User: A leucine flanked by two phenylalanines marks this site on a bacterial DNA polymerase beta domain protein region. The binder is a nanobody, numbered sequentially rather than by an antibody scheme.

Target: MLHEKLLGSVKILSVDYDALINKLKEISFFIKEKNSKVIKIMLFGSFARGDYTPESDVDIMIIVKNSEKPFLFRADEFLDYFKEVPFDVNIIVYTKDEIEKMEKDNNIFIKEVLSYAVELG

Starting binder: EVQLVESGGGLVQPGRSLTLSCAASGFNFINLVMGWYRQAPGKQRELVAAIEDDVTYYADSVKGRFTISRDNAKNSIYLQMNSLRPEDTALYYCAAVNTYLYPLDPYWGQGTQVTVSS

Computed backbone of the complex, before any changes:
Amino acid sequence: MLHEKLLGSVKILSVDYDALINKLKEISFFIKEKNSKVIKIMLFGSFARGDYTPESDVDIMIIVKNSEKPFLFRADEFLDYFKEVPFDVNIIVYTKDEIEKMEKDNNIFIKEVLSYAVELG
Amino acid sequence: EVQLVESGGGLVQPGRSLTLSCAASGFNFINLVMGWYRQAPGKQRELVAAIEDDVTYYADSVKGRFTISRDNAKNSIYLQMNSLRPEDTALYYCAAVNTYLYPLDPYWGQGTQVTVSS
């Protein structure tokens, strides 16, 4: 997923994009198996747009049926699933109702994300 | 410009109480989720409590001892910290997130120090 090569005293980092995407899809299917509330998992940000670097974050959006937790606490239960991913992982969790409201309101953030996001599960 | 100002920190003995306050200003038409984070020396910043509308949630380490509340008229949140322990010693940060525009970019306060020791 992330490769390091030495050229003299210089470290060169490169991304194995296909290996990363395959790993993220495996994680996503496992999350959905363990969590019936999860409707959809998407990759967004630079790894979904294709303008990533080795220092880029992996941006994950999870859509759930409902949540009793405030927004800030929703991601915590999903973080450990990504522990083998060698990038910083950002997880945001929306409910289906929140996504529908954002779409109805022509929300700029969600419209942009949905225009390019990669469905993982 | 969004600003978050924490206050109420201090030095207290174990078993005592403190109330932290965070006043928010500069917000315009923002759906904000607010919370308290803390960072002890040499540790990662951790979420302690959050409030969204009337829904509250707490880290297990503080559940039953800490209470978060919100006063929308004052654009403020509070953290009532009871039965304080030495492990609660940390720099406490107020955070605010616009979940519909910048869900990955919280606004942070400068922090207020809480020290619990004999």

How do they meet?

Advisor: All structures and outcomes here are computed predictions, not assay results. That leucine, the target's Leu72, lies in a helix against the binder's Val33, Leu47, Ala50 and Val97. CDR3 extends across neighbouring strands and helices. Each mutant is built on, and compared with, the best design so far, the baseline.

User: The binder's Tyr57, in CDR2, rests against target Lys69, Pro70 and Phe73. Does Y57S improve recognition?

Advisor: Yes, predicted recognition improves, and this becomes the baseline. Serine keeps the Pro70 and Phe73 contacts, binder Val55 takes over Lys69, and binder Tyr100 gains a hydrogen bond to target Asp105. The benefit may come from these adjustments more than from serine itself.

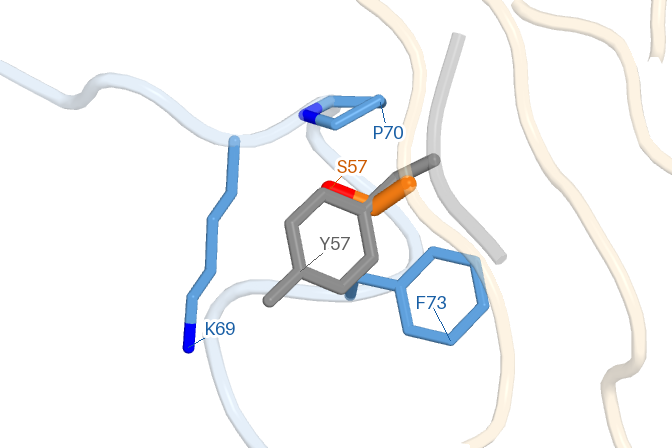
Y57S beside target Lys69, Pro70 and Phe73, with the old side chain gray, the new one orange and target residues blue. Here and below, any dashes link polar atoms that lie close in one sampled model; the text goes by what most predictions agree on, which may be fewer bonds.

User: Ala50 in CDR2 sits against target Pro70, Leu72 and Phe73. Weaker or stronger with A50F?

Advisor: Much weaker, by prediction. No reliable pose emerges, probably because a phenyl ring cannot fit where a methyl group sits.

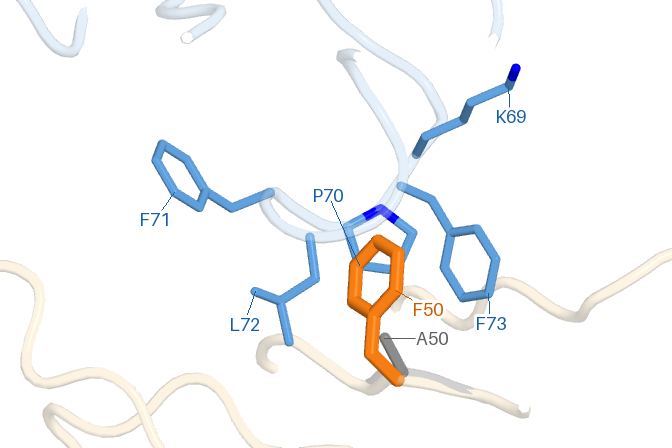
A50F laid onto the earlier pose, beside target Pro70, Leu72 and Phe73.

User: CDR3's Tyr100 touches target Met102 and Asn107, with a hydrogen bond to target Asp105 and a backbone one to Asn107. The binder's own Asp105 makes no lasting contact. What would you expect from Y100L+D105G?

Advisor: Expect far weaker binding, with no dependable placement. Leucine lacks tyrosine's hydroxyl and glycine may loosen the loop, but their effects cannot be separated.

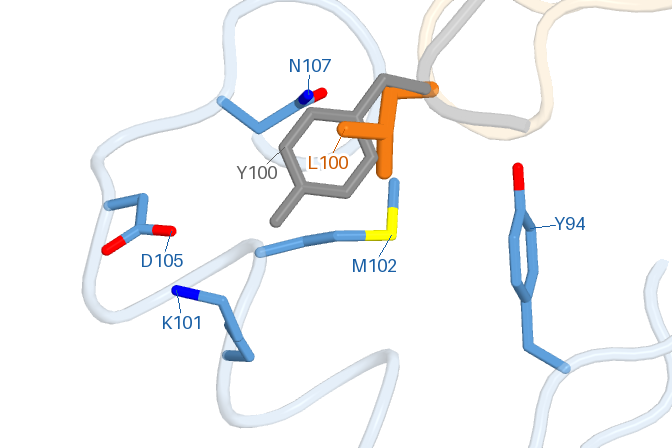
Y100L near target Met102, Asp105 and Asn107.

User: CDR3's Tyr102 contacts target Phe44, Asp59 and Phe109, hydrogen-bonding to Asp59. How would Y102N fare against the baseline?

Advisor: Likely better, and it is carried forward. Asparagine has no persistent partner on the target, so the contacts do not explain the gain.

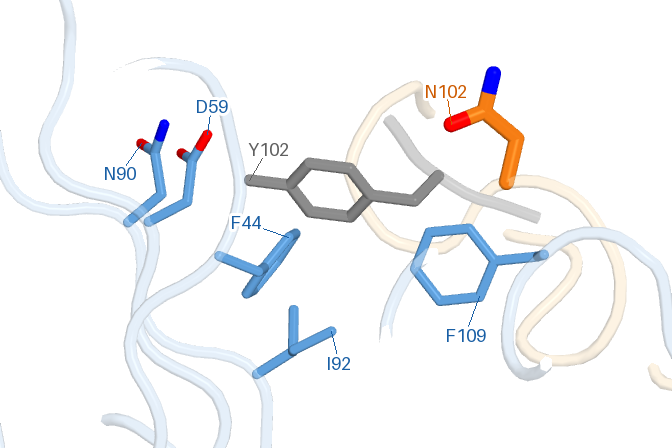
Y102N near target Phe44, Asp59 and Phe109.

User: Binder Tyr100 has the same partners as before, and Leu104, also in CDR3, lies on target Phe44, Asn90 and Ile92. Does Y100S+L104M improve recognition?

Advisor: No, modelled recognition is about the same, so the baseline stays. Serine retains target Met102 and the backbone bond to Asn107, while methionine covers leucine's patch. The tyrosine ring seems dispensable in this pairing.

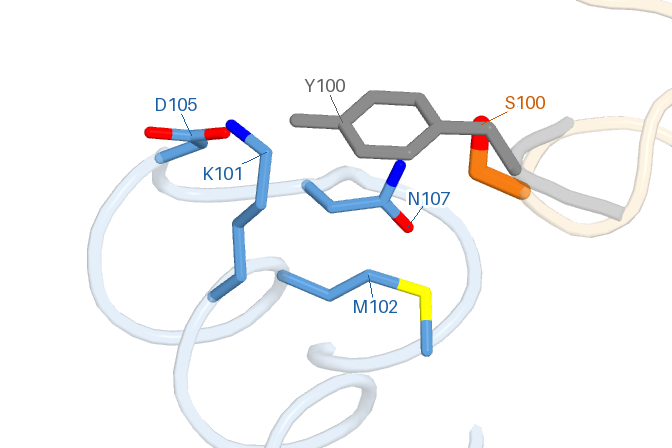
Y100S near target Lys101, Met102, Asp105 and Asn107.

User: At those same two binder positions, is Y100L+L104Y weaker or stronger?

Advisor: Far weaker in the prediction, which finds no convincing pose. Tyrosine may be too bulky at 104. Y100L is also suspect, since both mutants carrying it fare badly, though it never appears alone.

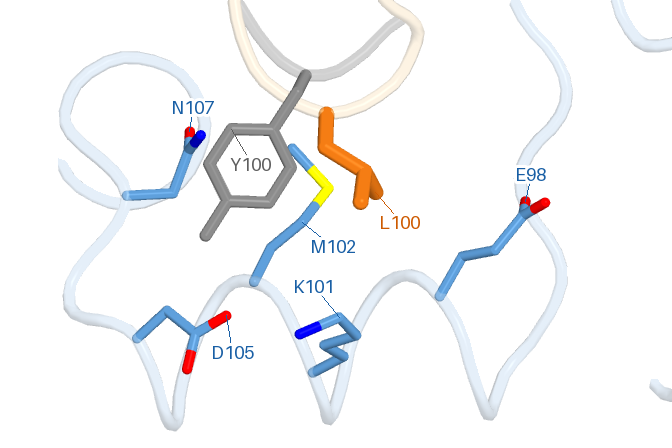
Y100L near target Glu98, Met102 and Asn107.

User: Ala59 in CDR2 only grazes target Phe73. What would you expect from A59V?

Advisor: Expect roughly unchanged binding, so alanine stays. Valine also just brushes the ring, suggesting this position is too peripheral for two extra methyl groups to matter.

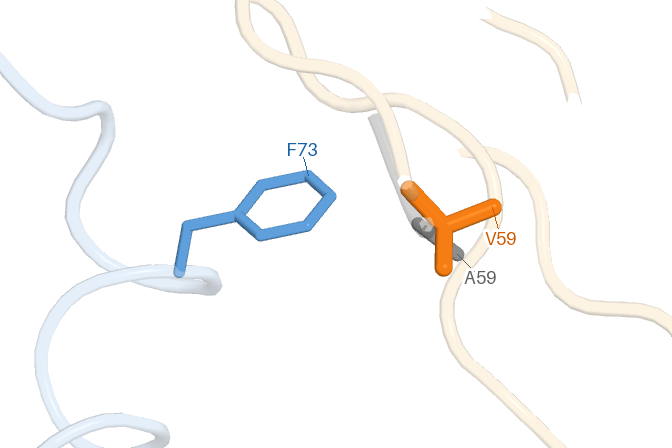
A59V beside target Phe73.

User: Thr99 in CDR3 leans on target Phe71 and makes a backbone hydrogen bond to Tyr94. How would a binder carrying T99I fare?

Advisor: Likely better than the baseline, which it replaces. Isoleucine keeps both interactions and adds packing against target Tyr94 and Glu98, while binder Tyr100 reaches target Lys101. A larger, nonpolar side chain with the same branching plausibly suits these aromatic neighbours.

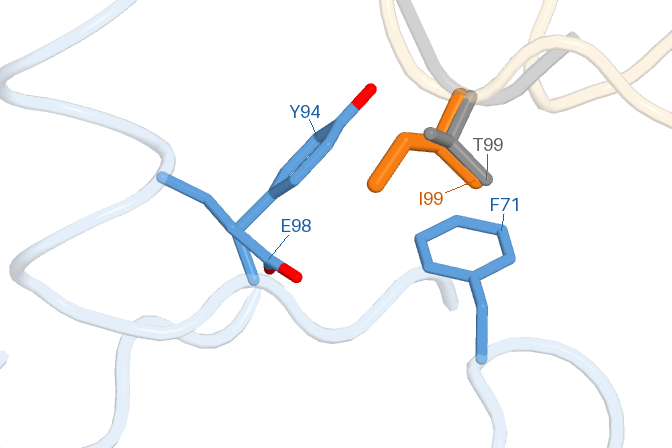
T99I among target Phe71, Tyr94 and Glu98.

User: Binder Ser57 touches target Pro70 and Phe73. Does S57I improve recognition?

Advisor: No, predicted recognition worsens sharply, and the pose is uncertain. Since both serine and the larger tyrosine fit, isoleucine's branching next to the backbone is a likelier problem than its size.

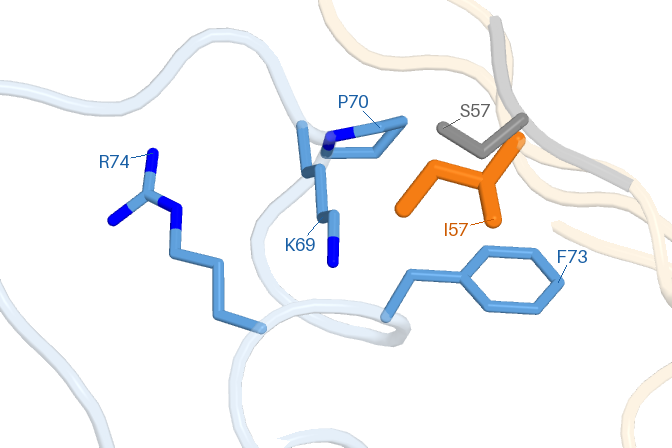
S57I laid onto the earlier pose, near target Lys69, Pro70, Phe73 and Arg74.

User: Back to binder Ala50, against target Pro70, Leu72 and Phe73: weaker or stronger with A50Y?

Advisor: Predicted to be much weaker. As with phenylalanine, no trustworthy pose appears, which again suggests there is no room for a ring.

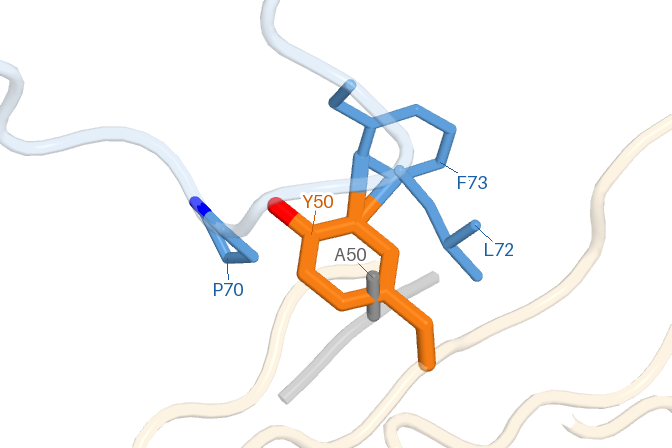
A50Y beside target Pro70, Leu72 and Phe73.

User: CDR1's Val33 meets target Phe71 and Leu72, and CDR2's Thr56 skims Pro70. What would you expect from V33I+T56D?

Advisor: Expect much weaker binding. Both positions keep their partners, but binder Val55 loses target Lys69. Extra bulk at 33 or the new charge at 56 could be responsible.

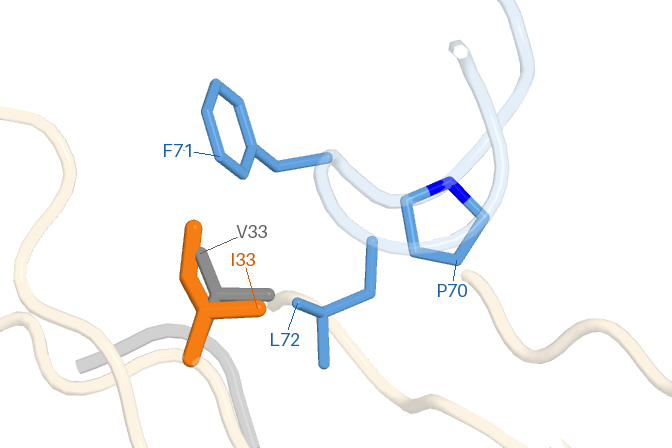
V33I beside target Pro70, Phe71 and Leu72.

User: Binder Ser57 still lies on target Pro70 and Phe73. How would the reversal, S57Y, fare?

Advisor: Likely on par with the baseline, which keeps serine. Tyrosine regains target Lys69 as binder Val55 releases it, perhaps an even trade. Serine's earlier advantage does not show in this background, and the contacts do not say why.

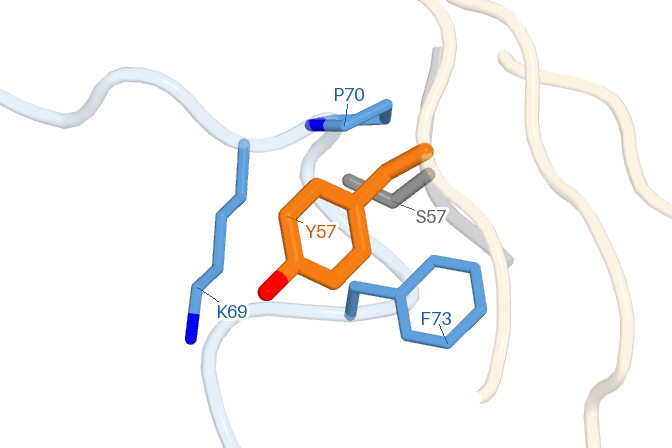
S57Y beside target Lys69, Pro70 and Phe73.

User: Val55 in CDR2 contacts target Lys69 and Pro70. Does V55M improve recognition?

Advisor: No, computed recognition is essentially unaffected, and valine stays. Methionine also reaches target Glu68, but touching a charged loop residue probably offers a nonpolar chain little.

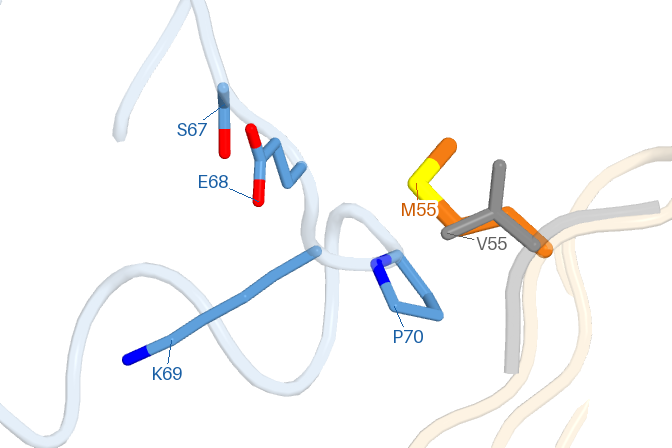
V55M along target Glu68, Lys69 and Pro70.

User: Gly35 in CDR1 is just within reach of target Leu72. Weaker or stronger with G35K?

Advisor: Far weaker, as modelled, and the binder shifts. Its Glu52 gains contacts with target Phe71 and Leu72, but its Val33 loses Phe71 and its framework Leu47 loses Leu72 and Phe73. A long, charged chain probably cannot be housed beside this hydrophobic patch.

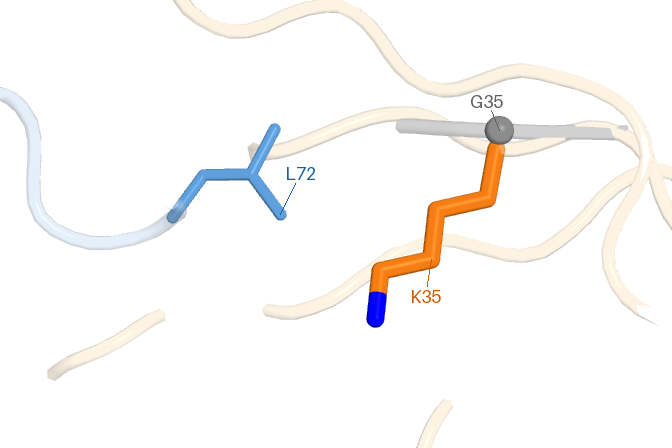
G35K near target Leu72, with the old binder laid onto the new pose.

User: CDR2's Glu52 touches target Pro70, hydrogen-bonds to the Phe71 backbone and forms a salt bridge with Arg74, close to target Glu98. Binder Ser57 contacts Pro70 and Phe73. What would you expect from E52Q+S57Y?

Advisor: Expect stronger binding, probably, and both mutations enter the baseline. Glutamine keeps the Pro70 and Phe71 interactions and hydrogen-bonds to both Arg74 and Glu98, while tyrosine adds target Lys69. Because S57Y alone is neutral, E52Q likely supplies the gain: removing the repulsion between glutamates seems worth more than the salt bridge.

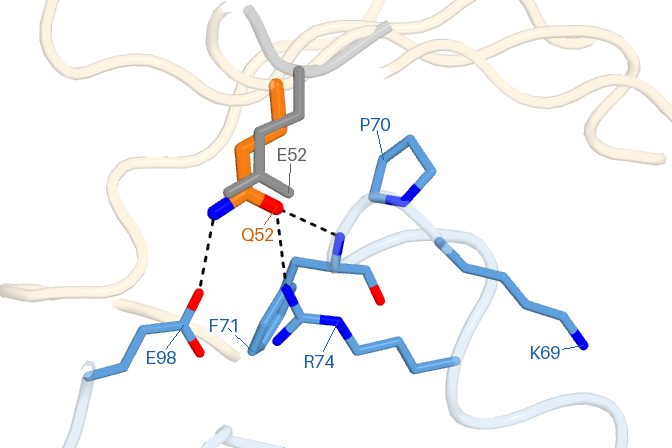
E52Q among target Pro70, Phe71, Arg74 and Glu98.

User: CDR3's Val97 presses on target Leu72. How would V97N fare?

Advisor: Likely worse than the baseline. Asparagine makes only glancing contact with target Phe71 and Leu72, and binder Ile99 loses target Glu98. A polar amide is presumably a poor partner for leucine.

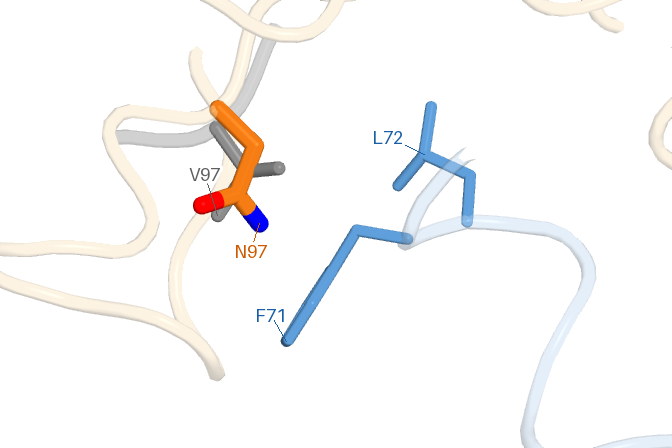
V97N beside target Phe71 and Leu72.

User: Binder Val33 touches target Phe71 and Leu72, and binder Tyr57 covers Lys69, Pro70 and Phe73. Does V33L+Y57T improve recognition?

Advisor: No, predicted recognition worsens greatly. Leucine adds Pro70, threonine gives up Lys69, and binder Gln52 and Ile99 both lose target Glu98. Either mutation could be the cause, since enlarging 33 and branching at 57 each feature in earlier poor mutants.

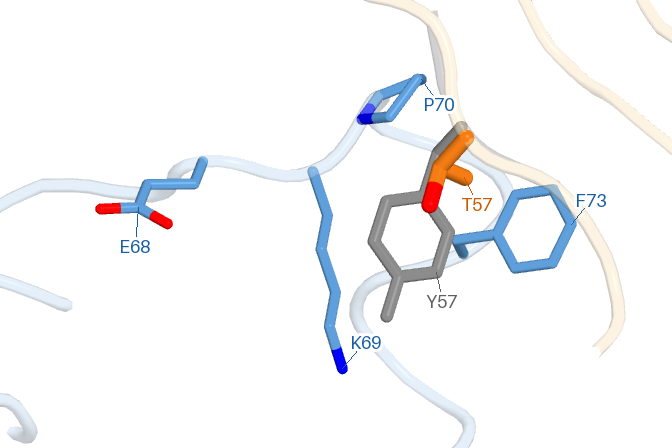
Y57T near target Lys69, Pro70 and Phe73.

User: Binder Ala50 still nestles against target Pro70, Leu72 and Phe73. Weaker or stronger with A50V?

Advisor: Much weaker, the prediction says. Valine touches the same three residues, but binder Gln52 loses its hydrogen bonds to target Arg74 and Glu98, and binder Ile99 also loses Glu98. Even modest bulk here appears to pry neighbouring contacts apart.

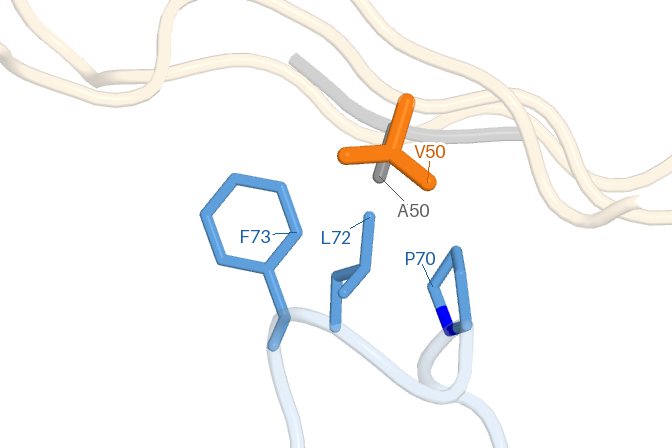
A50V beside target Pro70, Leu72 and Phe73.

User: Which design ranks highest overall?

Advisor: The one carrying E52Q+T99I+Y102N, with position 57 back at its starting tyrosine. It is predicted to bind far better than the start, with a confidently modelled interface.

Final binder: EVQLVESGGGLVQPGRSLTLSCAASGFNFINLVMGWYRQAPGKQRELVAAIQDDVTYYADSVKGRFTISRDNAKNSIYLQMNSLRPEDTALYYCAAVNIYLNPLDPYWGQGTQVTVSS

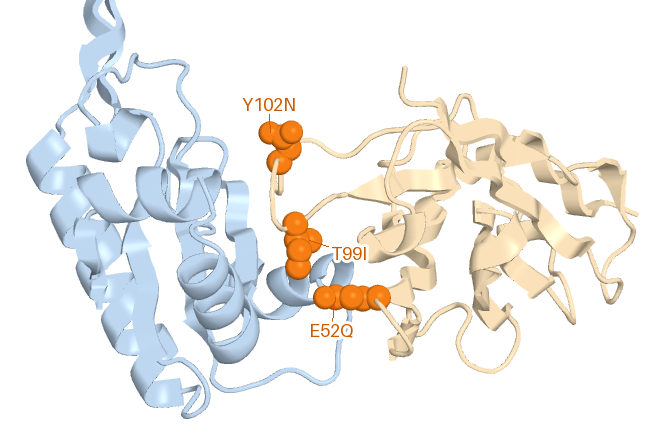
The final complex, with the target pale blue, the binder pale orange and the side chains of E52Q+T99I+Y102N as orange spheres.

User: What does this target want from a binder?

Advisor: The predictions favor a close, nonpolar fit around the target's Pro70 to Phe73, supplied by the binder's Val33, Leu47, Ala50 and Val97, with glycine at 35. They prefer a neutral amide at binder position 52, bridging target Arg74 and Glu98, and isoleucine at 99, against target Phe71 and Tyr94. The binder's Pro103 and Leu104 extend the nonpolar contact over target Ile92, while its residue 100 holds a backbone bond to target Asn107. On the binder, asparagine outranks tyrosine at 102, serine or tyrosine serves at 57, and 55 and 59 show some latitude.

The predictions disfavor enlarging the binder's Ala50, or placing lysine at 35, asparagine at 97 or isoleucine at 57. Larger residues at 33 and leucine at 100 also look risky, though that evidence comes only from paired mutations.